Client: The target is thiamine diphosphokinase from Pseudobutyrivibrio: MIVVIIAGGNIDEKFIGGFIEDLDESSLFLIACDKGYEACERMGIKPDVLIGDFDSASGDVSGSAEKAGVQVIRLNPVKDDTDTEAALDLAIKKTTEEDEIFLLGVTGTRIDHVLGNISLVGKGLLADREVTMLDSHNSIQMIKPGETYIVEKDYQFGKYISVFPYMGPVKGLNMTGFKYPVKDGEIHGFSTLTVSNELAEDEGVITIEEGTLIVIESLD

The starting design is a 68-residue minibinder: PKTRAALAFHLLRRRIVRLYRKQGAGLSPEEKDEVLERLVRRSYRFLGRAFDDVPLEELLAFFRRVVR

This is the structural model for those sequences.
């Protein structure tokens, strides 16, 4: 199963539409949140689930979605976390460690939401789920000890590879095959030292011994 | 990304290696290769159109190299 969550942040409809078009429809479970549903309508894509509180939407949005056969989950804005977190919780419930979860429409404009969505990648990691934040310029994942992150020249997402510690120091950082190699490194998060690395070989390999590492592949 | 296959490959490579190592632990070399083939075939099915230009056997050969 592939779960795709389309949240209400910045929506590149050409990128998102192309990404979903490439997926096997019988394997796809699509969750729309907030303004992400309006983007689905514009793209002619029908989500399986719509999640939101609907305070600021037109009164017909949830009713219109139900007539189209979309399941509607209404959140309590006082009690519940974000619609993106609720969508992730549903995705974790419907999947196993063999499945994939993608977060789209989650990278702007608001930086506070971006930081919150990175925390949701961590929530997935703790539940043994690989969660990827994705837009037309950025791929954001997390790794833990025992995992190997590989960048292949012919299959890299973007030119730039950046790493950051999450919620504590990273120890035993190795980055081989990169322009700026790292051997048994330690990073604490108050530096830009590990930003905008690049492949120098056909393959780059990233591993850690302790902590949680954010890995971002990006392009201009 | 430059191609649909590059995007799909980028998204799958880490998970396939992790699951292979976890599910293949304590198995024979033949049984480990069966685990790898199953994981790659499952992923190839999920991202079928993303791999229109990449034969399944090329993807299998890549992952067999990666997990050595």
């Amino acid at each position: 199963m592939i779960v795709v969550i389309i949240a209400g942040g910045n929506i590149d409809e050409k990128f998102i539409g192309g990404f979903i078009e490439d997926l096997d429809e019988s394997s796809l479970f699509l969750i729309a949140c907030d303004k992400g549903y309006e983007a689905c309508e514009r793209m002619g894509i029908k989500p399986d689930v719509l999640i939101g509180d609907f305070d600021s939407a037109s009164g017909d949005v949830s009713g219109s979605a139900e007539k189209a056969g979309v399941q509607v989950i209404r959140l309590n804005p006082v009690k519940d976390d974000t619609d993106t977190e609720a969508a992730l919780d549903l995705a974790i419930k419907k999947t196993t460690e063999e499945d994939e979860i993608f977060l789209l429409g989650v990278t702007g404009t608001r930086i506070d939401h971006v930081l919150g969505n990175i925390s949701l990648v961590g929530k997935g990691l703790l539940a043994d789920r690989e969660v990827t934040m994705l837009d037309s310029h950025n791929s954001i994942q997390m790794i833990k000890p025992g995992e190997t992150y590989i960048v292949e020249k012919d299959y890299q997402f973007g030119k730039y590879i950046s790493v950051f510690p999450y919620m504590g120091p990273v120890k035993g950082l190795n980055m081989t095959g990169f322009k700026y190699p790292v051997k048994d490194g330690e990073i604490h998060g108050f530096s830009t030292l590990t930003v905008s690395n690049e492949l120098a070989e056909d393959e780059g390999v990233i591993t850690i011994e302790e902590g949680t590492l954010i890995v971002i592949e990006s392009l201009d | 990304p430059k191609t649909r296959a590059a995007l799909a490959f980028h998204l799958l490579r880490r998970r396939i290696v992790r699951l292979y190592r976890k599910q293949g632990a304590g198995l024979s070399p033949e049984e480990k290769d069966e685990v790898l083939e199953r994981l790659v075939r499952r992923s190839y099915r999920f991202l079928g159109r993303a791999f229109d230009d990449v034969p399944l056997e090329e993807l299998l050969a890549f992952f067999r190299r990666v997990v050595r």

What is the site like?

Consultant: Largely acidic. The binder's first helix runs from target Y155 and F157, past hydrophobic F19 and F102, to the E97–E100 stretch. Its second helix meets that stretch and the target's N-terminus. All structures and outcomes here are predictions, with no measured affinities behind them. Each round modifies the template, the best design so far; substitutions are in the binder, and the residues they contact are the target's.

Client: Round 1 is A6N+R45Y. A6 rests on Y155, while R45 grazes D24 and S27.

Consultant: The pair is predicted to be neutral, so the template stays. N6 still meets Y155, and Y45 remains peripheral.

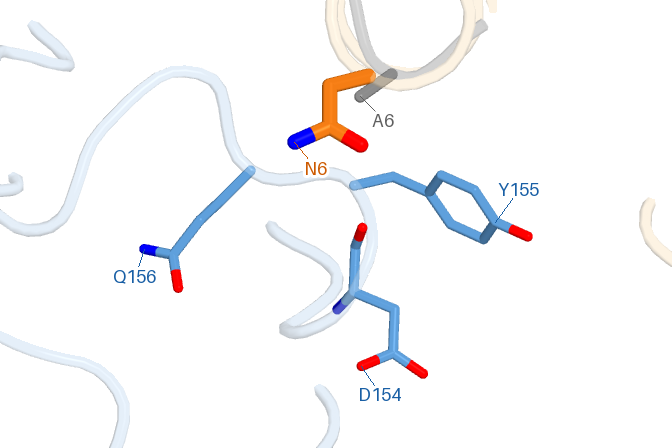
A6N near target D154, Y155 and Q156, with the old side chain gray, the new orange and target residues blue. Dashes in these pictures mark polar contacts in a single prediction; only those that persist from model to model count as bonds in the text.

Client: Round 2 is R4I+H10E+R15I. R4 pairs with D22, H10 hydrogen-bonds to S139 and E217, and R15 pairs with E100.

Consultant: The predicted effect is negative. No reliable pose emerges, but removing two positive charges and adding a negative one probably suits this acidic surface poorly.

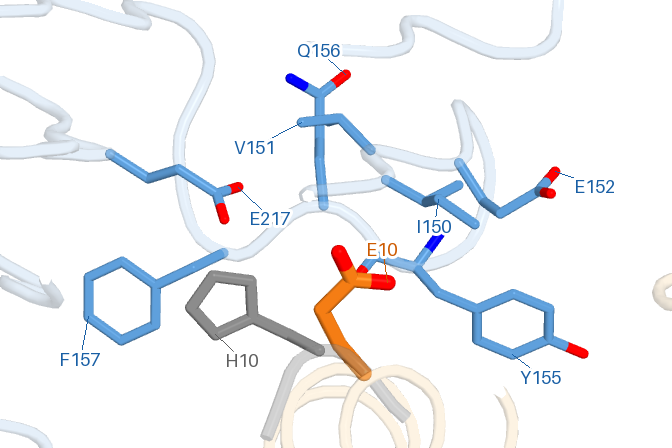
H10E near target Y155, F157 and E217.

Client: Round 3 is R15F alone. Besides its salt bridge, R15 bonds to E98's backbone.

Consultant: It scores above the template and replaces it. Binder F15 lies against E98, D99, E100 and E130, suggesting that broad packing outweighs charge pairing here.

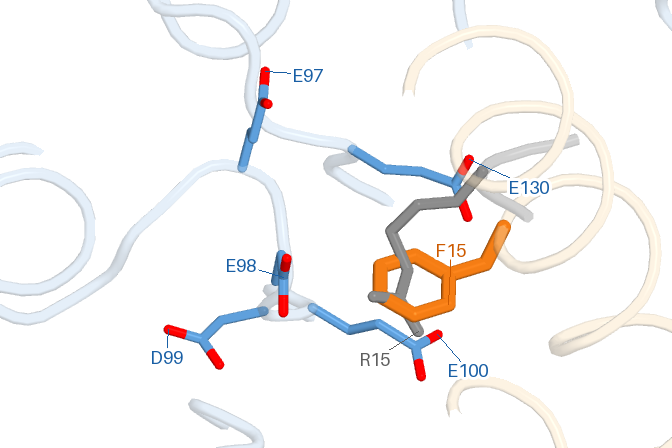
R15F near target E97–E100 and E130.

Client: Round 4, F15K, swaps that ring for lysine.

Consultant: This is predicted to be deleterious. Lysine restores the E100 salt bridge but covers less surface, supporting the packing interpretation.

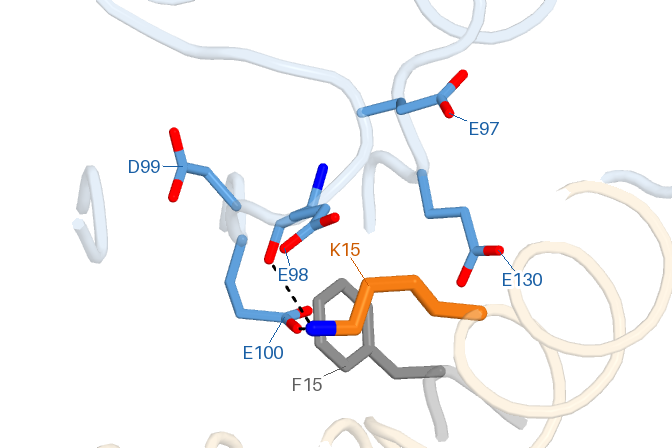
F15K near target E97–E100 and E130.

Client: What about round 5, L12I? L12 only brushes E100.

Consultant: It is predicted to be beneficial and is kept. I12 is just as marginal at the interface, so its contacts don't explain the gain.

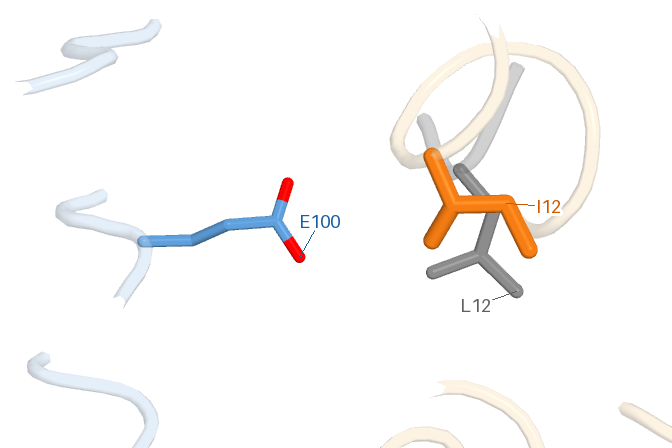
L12I beside target E100.

Client: Round 6 is F46W+L47Y, in the second helix. F46 sits against M1, I2 and S27; L47 skims I2, D22, L23 and E100.

Consultant: The predicted effect is positive, and both carry forward. W46 also reaches D99, while Y47 settles against I2 and L23 and hydrogen-bonds to E100. Fuller packing may help, though neither substitution is isolated.

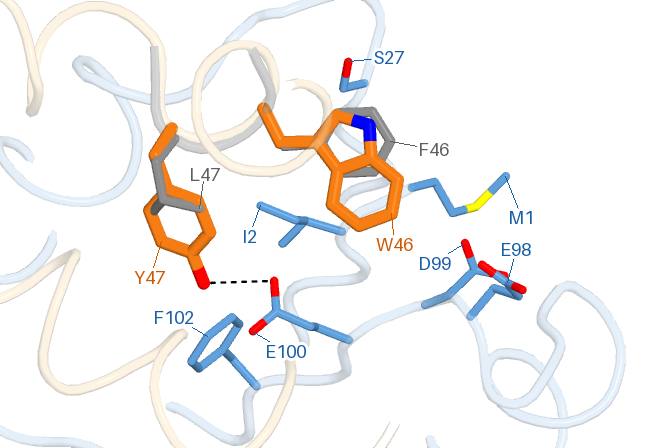
F46W+L47Y near target M1, I2, D99 and E100.

Client: Round 7, W46R, replaces that new tryptophan.

Consultant: It scores level with the template, which stays. Arginine still covers M1, I2 and S27, pairs with D99 and bonds to E98's backbone, so a ring seems unnecessary.

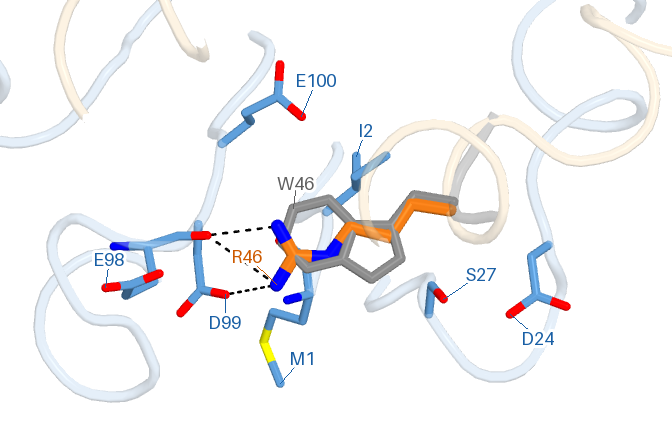
W46R near target M1, I2, E98 and D99.

Client: Round 8 is H10F+L19E+W46R. H10 bonds to S139 and E217, L19 touches E97, and W46 covers the target's N-terminus.

Consultant: Together they score below the template. F10 loses the hydrogen bonds, and E19 puts negative charge beside E98. Since W46R alone is neutral, suspicion falls on those two.

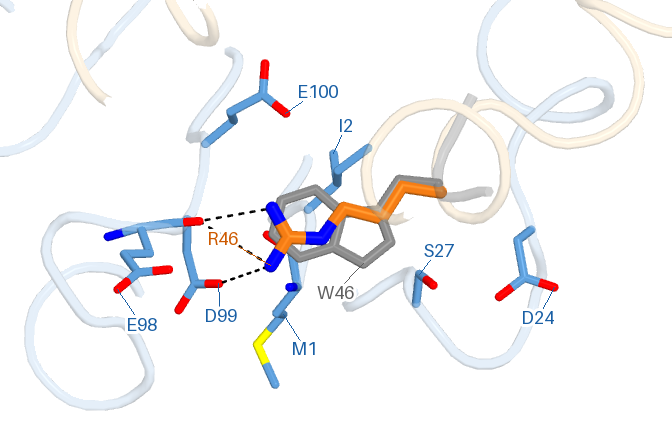
W46R near target M1, D24, S27 and D99.

Client: Round 9 is R4E+L11R. R4 pairs with D22; L11 nestles among F19, F102 and L134.

Consultant: The predicted effect is strongly negative. E4 faces a like charge in D22, and R11 brings charge into a hydrophobic patch while losing L134. Either could be costly.

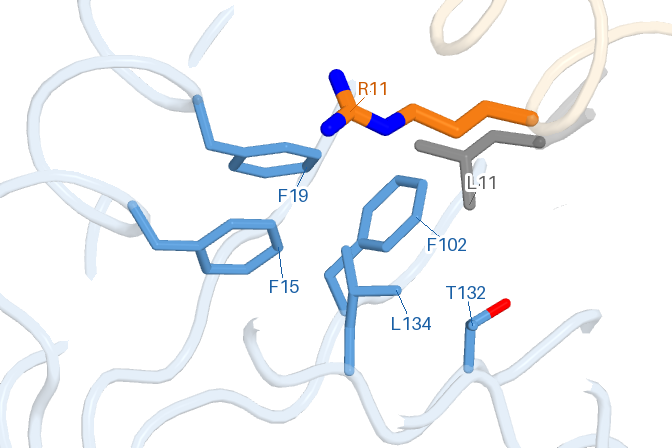
L11R near target F19, F102 and L134.

Client: Round 10 is R13N. R13 pairs with E217 and bonds to the backbones of I150 and Y155.

Consultant: That is predicted to be neutral and is not kept. N13 retains only the I150 bond, so the salt bridge looks dispensable.

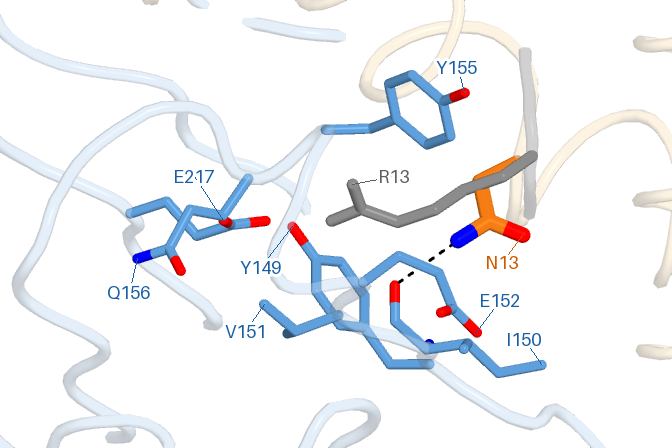
R13N near target I150, Y155 and E217.

Client: And round 11, A6V+R42N? A6 touches Y155, and R42 pairs with E98.

Consultant: The predicted effect is negligible, so the template stands. V6 keeps Y155, while N42 loses steady contact, suggesting R42 is not essential.

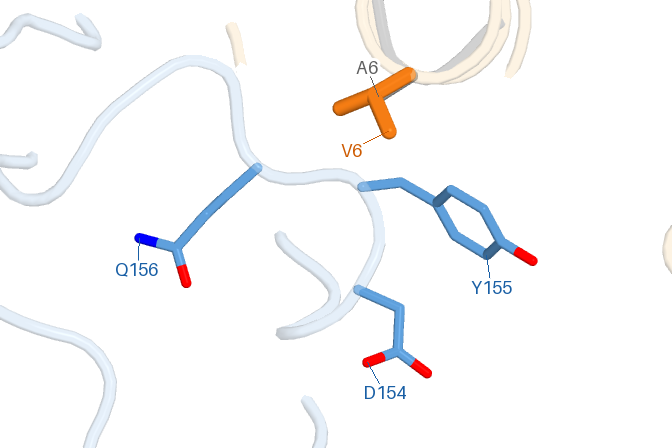
A6V near target D154, Y155 and Q156.

Client: Round 12 is L19P, where the first helix leans on E97.

Consultant: It scores far below the template. P19 makes no lasting contact, and binder F15 loses E98 and D99. Proline, lacking a backbone amide hydrogen, probably distorts the helix.

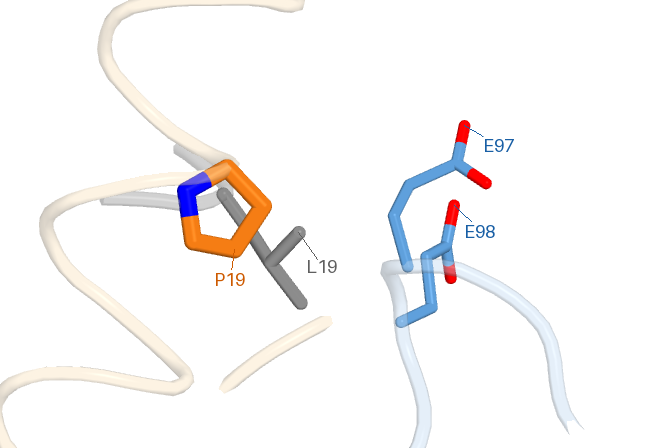
L19P near target E97 and E98.

Client: Round 13, R13Y, returns to the arginine contacting I150, Y155 and E217.

Consultant: It scores about even and is not adopted. Y13 lies against I150 and E152 and hydrogen-bonds to E203, apparently a fair exchange.

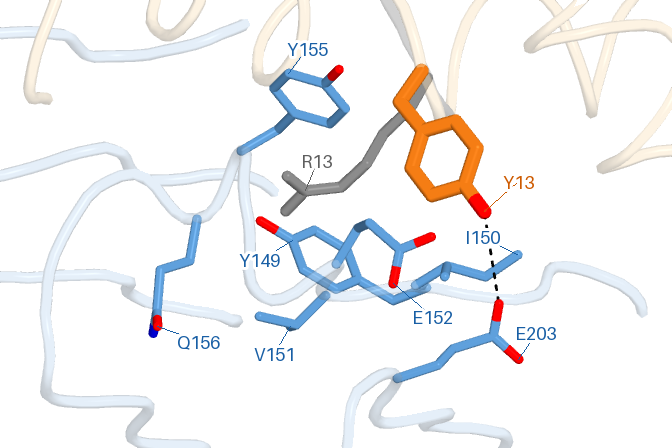
R13Y near target I150, E152 and E203.

Client: Round 14 is A6Y+H10L+R42Y. A6 meets Y155, H10 bonds to S139 and E217, and R42 pairs with E98.

Consultant: This set is predicted to be strongly deleterious. Y6 spreads over D154–Q156, L10 loses S139 and E217, and Y42 hardly reaches E98. The first helix may shift, but no single substitution can be blamed.

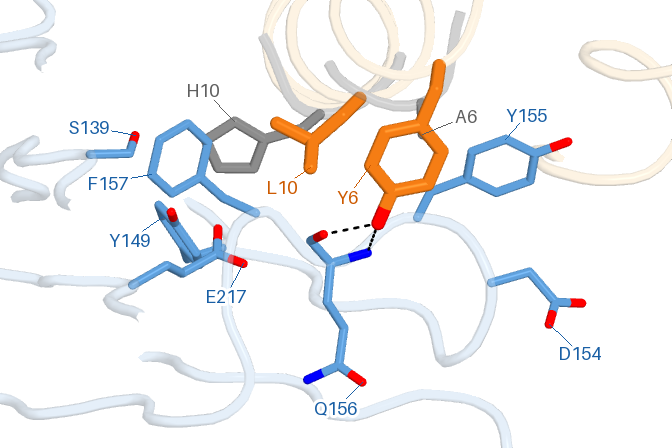
A6Y+H10L near target S139, D154–F157 and E217.

Client: Round 15 is K22A+L39F. K22 forms a salt bridge with E97; L39 grazes E98.

Consultant: The predicted effect is neutral, leaving the template unchanged. A22 loses contact as F39 gains packing against E98; both changes may be minor, or they may cancel.

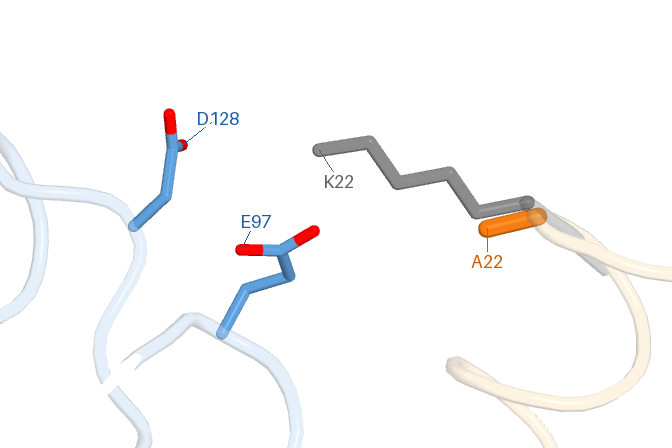
K22A near target E97 and D128.

Client: Round 16 is R13T+R14K+W46R. R13 contacts I150, Y155 and E217; R14 pairs with E130 and E147 and bonds to Q141; W46 covers the target's N-terminus.

Consultant: The combination is predicted to be beneficial and becomes the template. T13 just brushes I150, K14 keeps both salt bridges and adds packing against E130, and R46 pairs with D99. W46R alone is neutral, so the gain probably involves position 13 or 14.

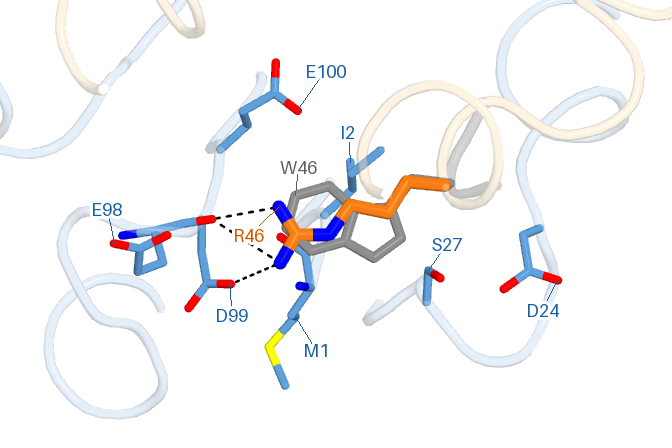
W46R near target I2, S27, E98 and D99.

Client: Round 17 is F9I+H10F+F15L. F9 touches Y155, H10 bonds to S139 and E217, and binder F15 spans E98–E100 and E130.

Consultant: It scores level with the template and is not kept. I9 holds Y155, F10 packs without hydrogen bonds, and L15 retains E100 and E130. This apparent tolerance of F10 makes L19E the likelier problem in round 8.

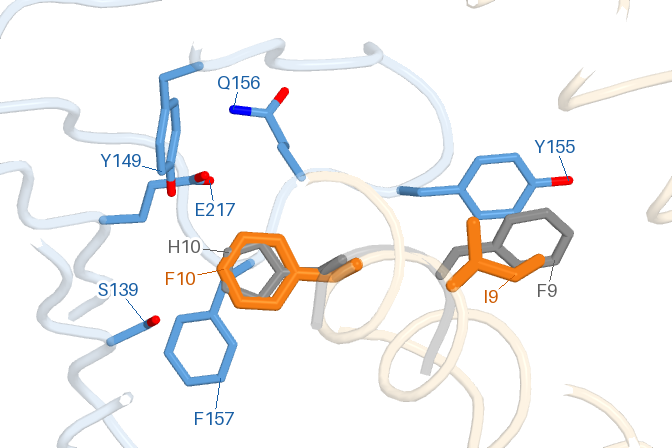
F9I+H10F near target S139, Y155, F157 and E217.

Client: Round 18 is F9M+R18H. F9 rests on Y155; R18 pairs with E130 and touches E147.

Consultant: These are predicted to be neutral together, so the template stays. M9 keeps Y155 and H18 keeps E147, suggesting the lost salt bridge matters little.

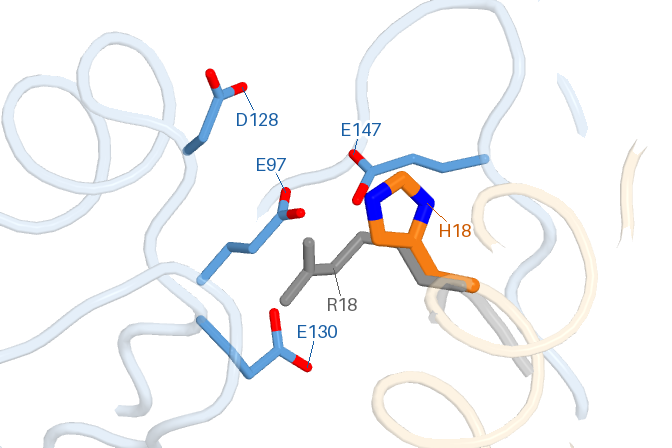
R18H near target E130 and E147.

Client: Which design ranks highest overall?

Consultant: The round 16 template: PKTRAALAFHLITKFIVRLYRKQGAGLSPEEKDEVLERLVRRSYRRYGRAFDDVPLEELLAFFRRVVR

It carries L12I+R13T+R14K+R15F+F46R+L47Y and scores far above the start, with a confidently predicted interface.

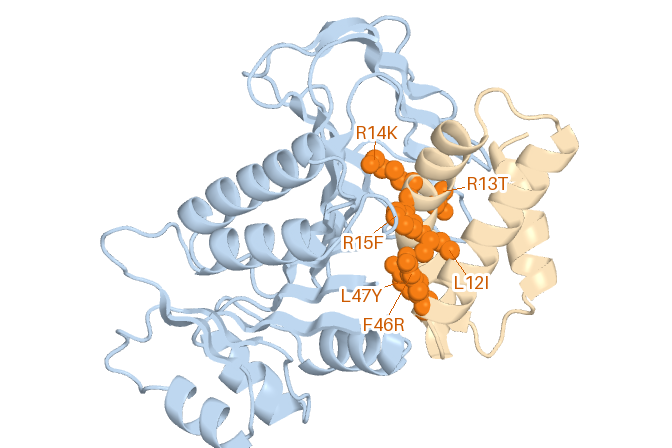
The final complex, with the target pale blue, the binder pale orange and side chains differing from the start as orange spheres.

Client: So what does this target want from a binder?

Consultant: The predictions favor an unbroken first helix with hydrophobic L11 against target F19, F102 and L134, and a ring at position 10, histidine or apparently phenylalanine, against S139, F157 and E217. They favor a positive residue at 14, paired with E130 and E147. At 15, phenylalanine outranks arginine and lysine despite the acidic neighbors, and leucine seems tolerated.

On the second helix, they favor tryptophan or arginine at 46, alongside tyrosine at 47 bonding to target E100. Binder positions 9, 13 and 18 appear more permissive.

They disfavor proline at 19 and, judging only from combined substitutions, acidic residues at 4, 10 or 19, arginine at 11, and A6Y+H10L+R42Y. Even on this acidic surface, close packing can count for more in the predictions than another salt bridge.